# Substitutions in an antibody Fv against a GNAT family acetyltransferase

The site on this GNAT family acetyltransferase from Bacillales posed a mixed chemical problem. Its strands offered tyrosine rings and backbone hydrogen-bonding groups, while a neighbouring helix placed charged side chains beside hydrophobic ones. A binder had to cover the nonpolar surface without leaving buried polar groups unpaired.

Target sequence: MEIYFSPEIINPESQILNVVDQNQKAVGYLAIIFTEKKAYVYGHLEDEGVREDFKDLITPYLQGIAKSKTNLELYSYIATGGKN

Starting Fv: VH: QVQLVQSGAEVKKPGASVKVSCKASGYTSTLAITEWVRQAPRQGLEWMGEISILFGKARLNQKFKDRVTMTRDTSTSTVYMELSSLRSEDTAVYYCARLEIPERSIYWGQGTLVTVSS VL: DIVMTQTPLSLSVTPGQPASISCRSSQSLDDDIFPTLFYWYLHKPGQPPQLLIYEVSNRASGVPDRFSGSGSGTDFTLKISRVEAEDVGVYYCMQRTYYPHTFGGGTKVEIK

Predicted structure:
């Protein structure tokens, strides 16, 4: 499964991102809060397959942001599964 | 510091519904999750579900999905849990717990005893 | 659902002696790059649950340093270096990585 970020809100200190598949179906969402040296990632992922693919998506995304910030520490609260 | 105050104890008949409130006061963040946990007599803790304050989205334990609804009112900083089609086995103390993100602090309400009896 | 199995079910401890509680999950809670959302609680009669340890090994605010958590994968441990009278209650492990979030069955700790 290929997944992508679909931004909803982008600000210097906070972001809200949808996680979508190649058909633009929502398979998760997250909020990221940036402090001086930390990134807090809160979110939800639809299932374990999305969770595994998410690791490959989020790592380079945060590395791209970190080029303008030195040595961001990642903290996360991301839960997987479930239905409304 | 955050303080959670729950609505008072309730006595219900089988088949009725109950709605428990959980009001947060003090410093709170928009990135918070409120979850509901219950404990029946002589039983362990049981997770019922949670609601994201920012997104307004609930994730429910499948065991209760048909009977439980969780909502939030951001203007009053209050979360609600409603359990319908009550049975005697739903007699329990119901707790709300609020996870503050990014602080990663967890605050608990005082508990609400719900008694279901004929 | 992730099953969280605690051992022992109960523990009777002489004051000042160590105690150890194990929790095993039915599948790995580890991630390659994210913190493991695994927690320890103490539930005393007449009080709401009290968080002791968050994310495997971090003590919550106000929790004495005699409490420590460790583990990875499917095996997690809470240790109390010197049990005190105020530590009496039922201890629960909990995971929040997967829905539904699940608690262990509990371990009752009492003073001998």
């Amino acid at each position: 499964m290929e997944i992508y970020f679909s931004p909803e809100i982008i600000n210097p200190e906070s972001q809200i991102l949808n996680v979508v598949d190649q058909n633009q179906k929502a398979v998760g969402y997250l909020a990221i809060i940036f402090t001086e040296k930390k990134a807090y990632v809160y979110g939800h992922l639809e299932d374990e397959g999305v969770r595994e693919d998410f690791k490959d998506l989020i790592t380079p995304y945060l590395q791209g942001i970190a080029k303008s910030k030195t040595n961001l520490e990642l903290y996360s609260y991301i839960a997987t599964g479930g239905k409304n | 510091q955050v303080q959670l105050v729950q609505s008072g104890a309730e006595v219900k008949k089988p088949g009725a519904s109950v709605k428990v409130s959980c009001k947060a006061s003090g410093y709170t963040s928009t990135l918070a999750i409120t979850e509901w946990v219950r404990q029946a007599p002589r039983q362990g803790l049981e997770w019922m579900g949670e609601i994201s304050i920012l997104f307004g989205k609930a994730r429910l334990n499948q065991k209760f999905k048909d009977r439980v609804t969780m909502t939030r009112d951001t203007s009053t900083s209050t979360v609600y849990m409603e359990l319908s089609s009550l049975r005697s086995e739903d007699t329990a103390v119901y707790y709300c717990a609020r996870l503050e993100i990014p602080e990663r602090s967890i605050y608990w309400g005082q508990g609400t005893l719900v008694t279901v009896s004929s | 659902d992730i099953v969280m199995t605690q051992t022992p079910l109960s523990l009777s401890v002489t004051p000042g002696q160590p105690a150890s509680i194990s929790c095993r999950s039915s599948q790995s809670l580890d991630d390659d790059i994210f913190p493991t959302l695994f927690y320890w609680y103490l539930h005393k009669p007449g009080q709401p649950p009290q968080l002791l340890i968050y994310e495997v090994s971090n003590r919550a605010s106000g929790v004495p340093d005699r409490f420590s958590g460790s583990g990875s994968g499917t095996d997690f441990t809470l240790k109390i270096s010197r049990v005190e009278a105020e530590d009496v209650g039922v201890y629960y492990c909990m995971q929040r990585t997967y829905y539904p979030h699940t608690f262990g069955g509990g371990t009752k700790v009492e003073i001998k």

All structures and outcomes here were computed, and none was measured. The prefixes H: and L: mark the binder's heavy and light chains, and unprefixed residues belong to the target. Numbering is sequential along each chain rather than by an antibody scheme. Each candidate was made from, and compared with, the baseline, meaning the best design up to that point.

## L:Phe34Trp

L:Phe34Trp, in CDR-L1, was predicted to bind worse than the starting design. The phenylalanine had lain between helix and strand, against Phe54, Ile58, Leu74, Ser76 and Ile78. The tryptophan variant could not be placed reliably, so crowding by the larger ring was only a possible explanation. Phenylalanine stayed.

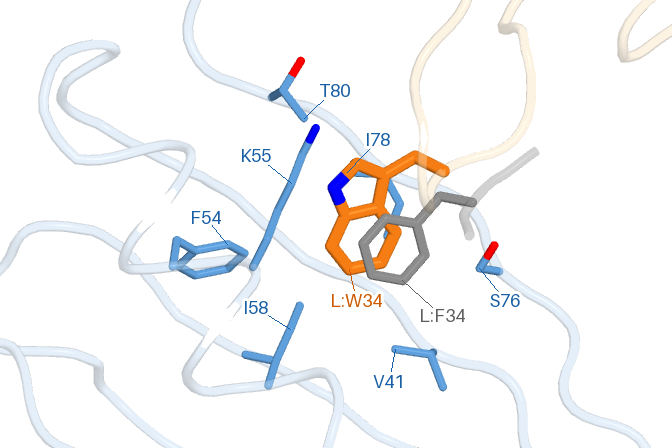
L:Phe34Trp near Phe54, Ile58 and Ile78, with the old side chain gray, the new one orange and target residues blue. Only one of the repeated predictions is pictured each time, with dashes for its possible hydrogen bonds; the discussion ignores those that don't recur across predictions.

## L:Asp32Tyr and L:Pro35Ile

Together, L:Asp32Tyr and L:Pro35Ile in CDR-L1 were predicted to boost binding greatly. The aspartate had only grazed Lys55, and the tyrosine found no lasting partner. Whereas the proline had merely brushed Ser76, the isoleucine lay along Tyr75, Ser76 and Tyr77 and formed a main-chain hydrogen bond with Ser76.

Proline lacks an amide hydrogen, so replacing it may have helped the loop pair with the target strand. Heavy-chain contacts around Tyr42 also shifted, however, and neither substitution was tested alone. Both entered the baseline.

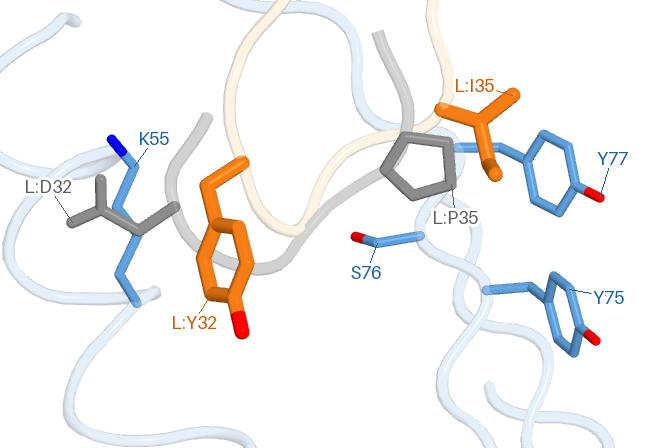
L:Asp32Tyr and L:Pro35Ile with Lys55, Tyr75, Ser76 and Tyr77.

## H:Arg104His

The CDR-H3 candidate H:Arg104His was expected to be a weaker binder. Arginine had reached both Tyr42 and Tyr77, while histidine touched only Tyr77, to which it hydrogen-bonded. Nearby, H:Pro102 lost its contact with Ile33 and its backbone hydrogen bond to Tyr42. The new bond apparently did not repay these losses, and arginine was retained.

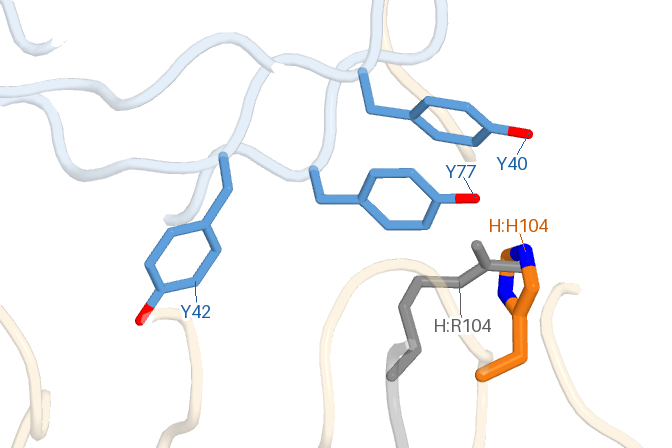
H:Arg104His with Tyr40, Tyr42 and Tyr77.

## H:Leu31Glu

H:Leu31Glu, in CDR-H1, was predicted to be strongly deleterious. Leucine had rested on Ala31, and the variant gave no trustworthy pose. A carboxylate is costly to strip of water, and this nonpolar patch probably offered little in return. The baseline was unchanged.

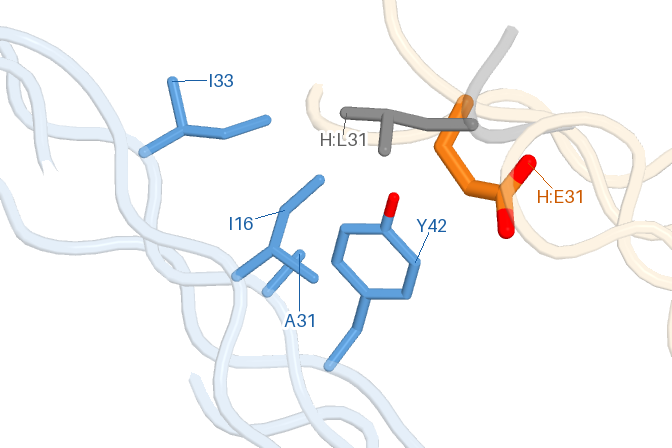
H:Leu31Glu with Ile16, Ala31, Ile33 and Tyr42.

## H:Ser52Lys and L:Ile33Phe

Combining H:Ser52Lys in CDR-H2 with L:Ile33Phe in CDR-L1 was predicted to diminish binding sharply. The serine had made glancing contact with Tyr29, and the isoleucine had sat against Phe54, Lys55 and Leu74. Both replacements added bulk and one added charge, but without a dependable model of the complex, this candidate could not show which mattered. The pair was set aside.

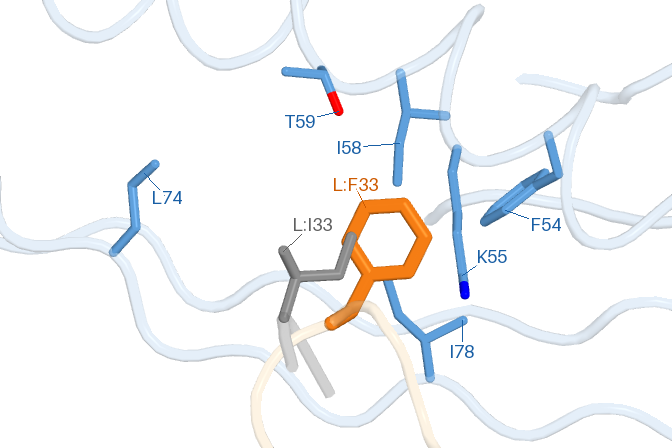
L:Ile33Phe with Phe54, Lys55, Ile58 and Leu74.

## L:Leu37Arg

With L:Leu37Arg in CDR-L1, the Fv was predicted to bind far worse. Arginine still lay against Tyr77, as leucine had, while the heavy chain exchanged several contacts around Tyr42. These changes did not readily explain so large a loss, although bringing a charge into a hydrophobic contact may have contributed. Leucine was kept.

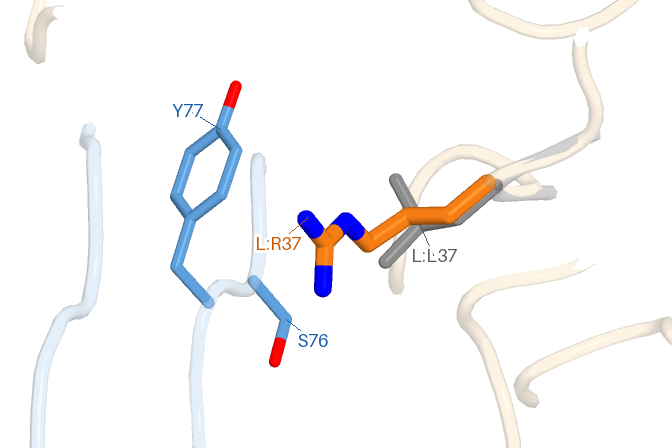
L:Leu37Arg with Ser76 and Tyr77, the old binder superimposed on the new pose.

## L:Leu37Gly

L:Leu37Gly, at the same position, was expected to give a much weaker binder than the baseline. No reliable pose emerged. Glycine removed the side chain that had met Tyr77 and probably loosened the loop as well, so it was not carried forward.

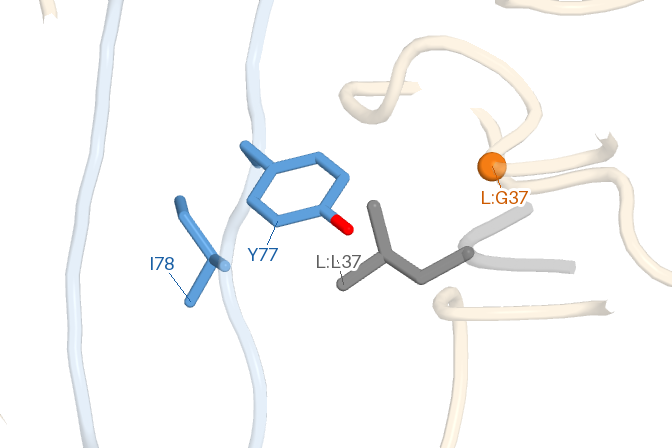
L:Leu37Gly with Tyr77 and Ile78.

## L:Asp31Gln and L:Ile35Phe

The CDR-L1 pair L:Asp31Gln and L:Ile35Phe was predicted to be highly deleterious. Despite lying near the like-charged Glu52, the aspartate had formed salt bridges with Arg51 and Lys55. Neutral glutamine only skimmed Arg51 and Ile78. Phenylalanine kept the Tyr75 contact and a hydrogen bond to Ser76, but lost isoleucine's packing against Ser76 and Tyr77. Either the missing charge pairing or the altered strand fit could have been responsible, and neither substitution was adopted.

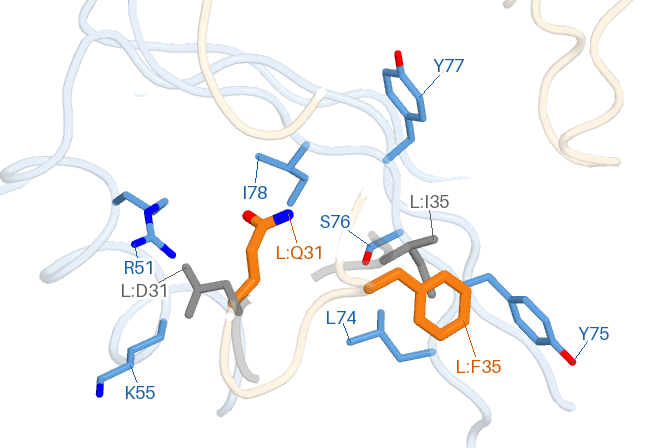
L:Asp31Gln and L:Ile35Phe with Arg51, Lys55, Tyr75, Ser76 and Tyr77.

## H:Pro102Ile

H:Pro102Ile, in CDR-H3, was predicted to be beneficial. Proline had touched Ile33 and Tyr42, with a backbone hydrogen bond to the latter, whereas isoleucine settled against Ile33 and Tyr40. Elsewhere, H:Leu31 gained contact with Tyr42, H:Ile33 took over Tyr42 and Tyr77 from H:Arg104, and H:Leu54 left Ile16. The rearranged hydrophobic packing seemed to outweigh the lost hydrogen bond. This candidate became the baseline.

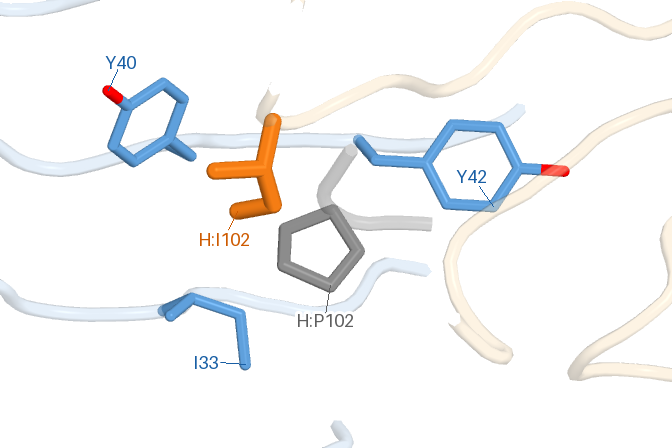
H:Pro102Ile with Ile33, Tyr40 and Tyr42.

## H:Arg59Leu and L:Tyr99Gln

The candidate carrying H:Arg59Leu in CDR-H2 and L:Tyr99Gln in CDR-L3 was predicted to bind much worse. Leucine touched His44, Ala79, Thr80 and Gly81 but could not reproduce arginine's hydrogen bond to His44. Glutamine gave up tyrosine's packing against His44 and Ala79, and bonded to the Thr80 backbone through its side chain instead of its main chain. L:Thr97 also lost its main-chain bond to Thr80. Disrupted backbone pairing was a plausible cause, though the two substitutions could not be separated. Both were dropped.

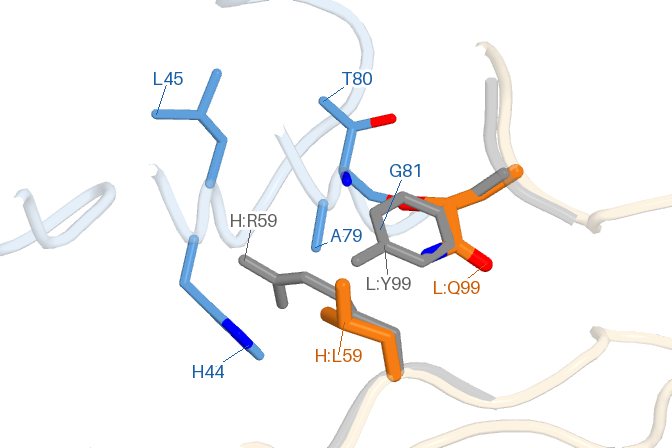
H:Arg59Leu and L:Tyr99Gln with His44, Ala79, Thr80 and Gly81, the old binder superimposed on the new pose.

## H:Ile33Val

H:Ile33Val, in CDR-H1, was predicted to be roughly neutral. Valine, one carbon smaller, kept the contact with Tyr42 but no longer reached Tyr77, suggesting that this second contact was dispensable. The baseline retained isoleucine.

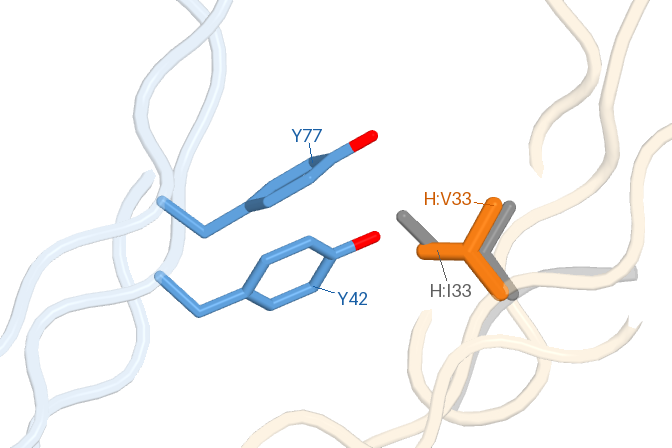
H:Ile33Val with Tyr42 and Tyr77.

## H:Leu31Phe

The CDR-H1 candidate H:Leu31Phe was expected to bind about as well as the baseline. Leucine had been lying against Tyr42, and phenylalanine met Ala31 and Ile33 instead. Taken with the glutamate result, this suggested that nonpolar character mattered more here than exact shape. Leucine remained.

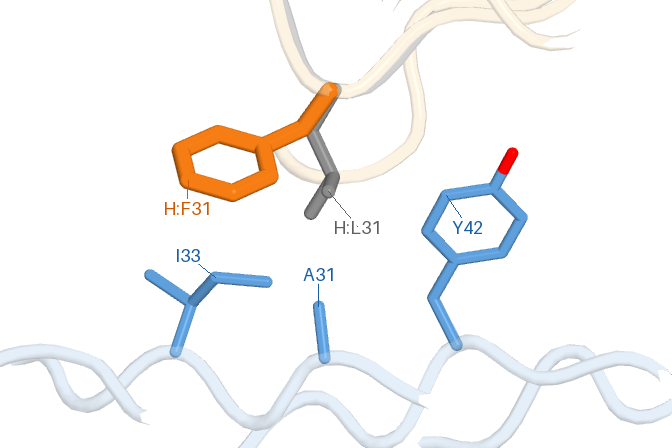
H:Leu31Phe with Ala31, Ile33 and Tyr42.

## H:Leu31Phe and L:Leu37Phe

Pairing H:Leu31Phe with L:Leu37Phe was predicted to diminish binding greatly. The leucines had contacted Tyr42 and Tyr77, respectively, and the new complex could not be modelled with confidence. Because H:Leu31Phe alone had made little difference, suspicion fell on the light-chain substitution. The baseline stood.

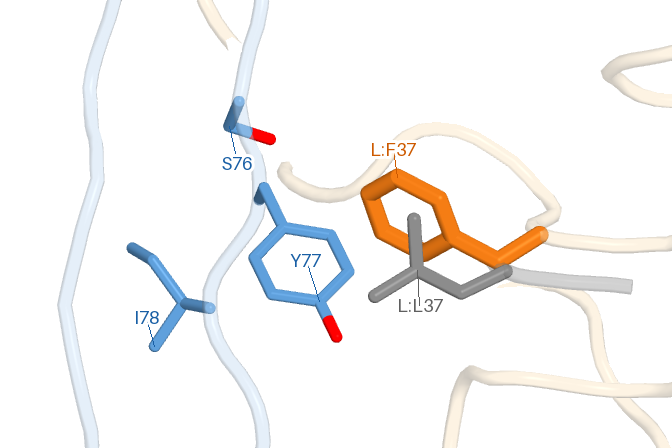
L:Leu37Phe, one substitution of the pair, with Ser76, Tyr77 and Ile78.

## L:Leu37Phe

On its own, L:Leu37Phe was predicted to be strongly deleterious. Its pose was again uncertain, and the result showed that this substitution sufficed for a large loss. Arginine, glycine and phenylalanine had now all fared badly, suggesting that the space beside Tyr77 suited a medium-sized aliphatic group. Leucine was preserved.

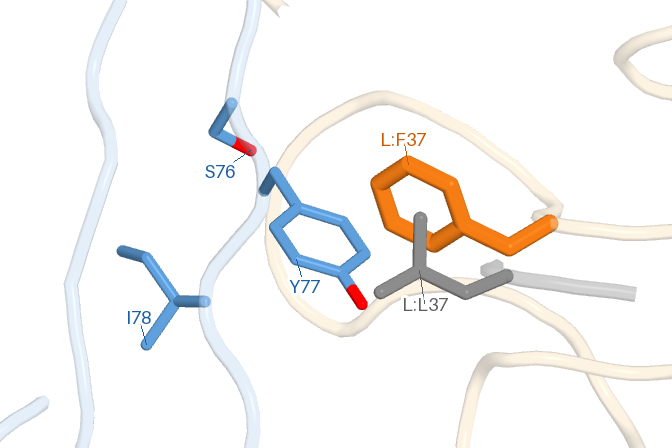
L:Leu37Phe with Ser76, Tyr77 and Ile78.

## L:Ile33Phe

With L:Ile33Phe alone in CDR-L1, the Fv was predicted to bind better. Isoleucine had touched only Lys55 in this baseline, while phenylalanine also reached Ile58 and Leu74, as L:Phe34 relinquished Ile58. The ring probably covered the hydrophobic surface between helix and strand more fully, and it was carried forward. This pointed to H:Ser52Lys as the liability in the earlier pair, although the baseline had changed in between.

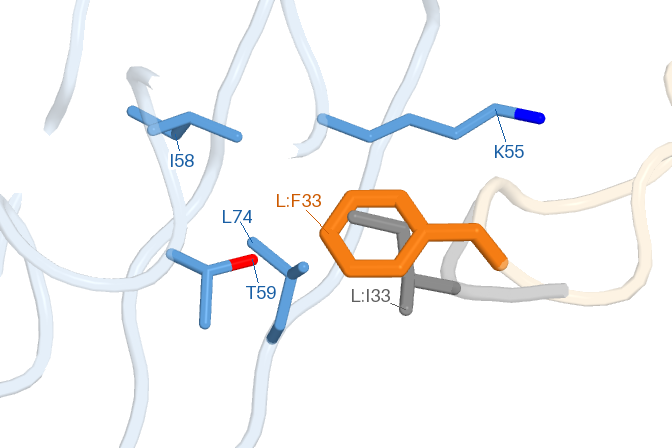
L:Ile33Phe with Lys55, Ile58, Thr59 and Leu74.

## L:Asp32Tyr, L:Ile33Phe, L:Pro35Ile and H:Pro102Ile together

The best design overall was: VH: QVQLVQSGAEVKKPGASVKVSCKASGYTSTLAITEWVRQAPRQGLEWMGEISILFGKARLNQKFKDRVTMTRDTSTSTVYMELSSLRSEDTAVYYCARLEIIERSIYWGQGTLVTVSS VL: DIVMTQTPLSLSVTPGQPASISCRSSQSLDDYFFITLFYWYLHKPGQPPQLLIYEVSNRASGVPDRFSGSGSGTDFTLKISRVEAEDVGVYYCMQRTYYPHTFGGGTKVEIK

With these four substitutions, it was predicted to bind far better than the start, and its interface was modelled with confidence.

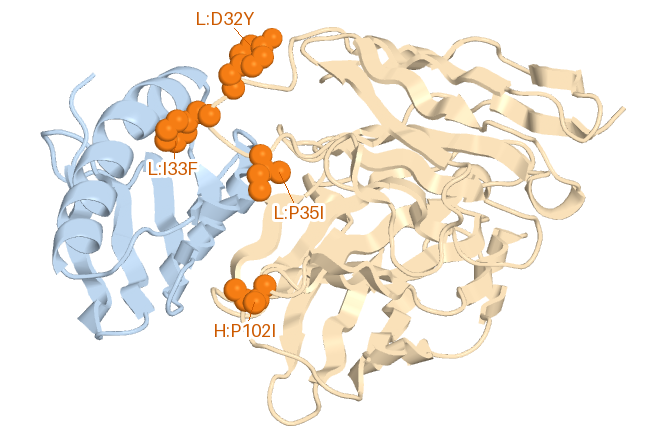
The whole final complex, with the target pale blue, the binder pale orange and side chains differing from the start as orange spheres.

## What this target wanted from a binder

Along the helix, the predictions favored phenylalanines at L:33 and L:34, with L:Asp31 facing Arg51 and Lys55. Along the adjacent strand, they favored L:Leu37 against Tyr77 and backbone hydrogen bonds from L:Ile35 to Ser76 and from L:Thr97 and L:Tyr99 to Thr80. H:Arg59 supplied a polar partner for His44. Support for L:Asp31, L:Ile35, L:Tyr99 and H:Arg59 came only from paired substitutions, and L:Thr97 was never varied.

Around Ile33, Tyr40 and Tyr42, the predictions favored nonpolar heavy-chain residues: isoleucine at H:102, leucine or phenylalanine at H:31, and isoleucine or valine at H:33. Arginine was preferred to histidine at H:104.

The changes to avoid, by these predictions, were a negative charge at H:31, tryptophan at L:34, any of the tested replacements for L:Leu37 and, less certainly, lysine at H:52.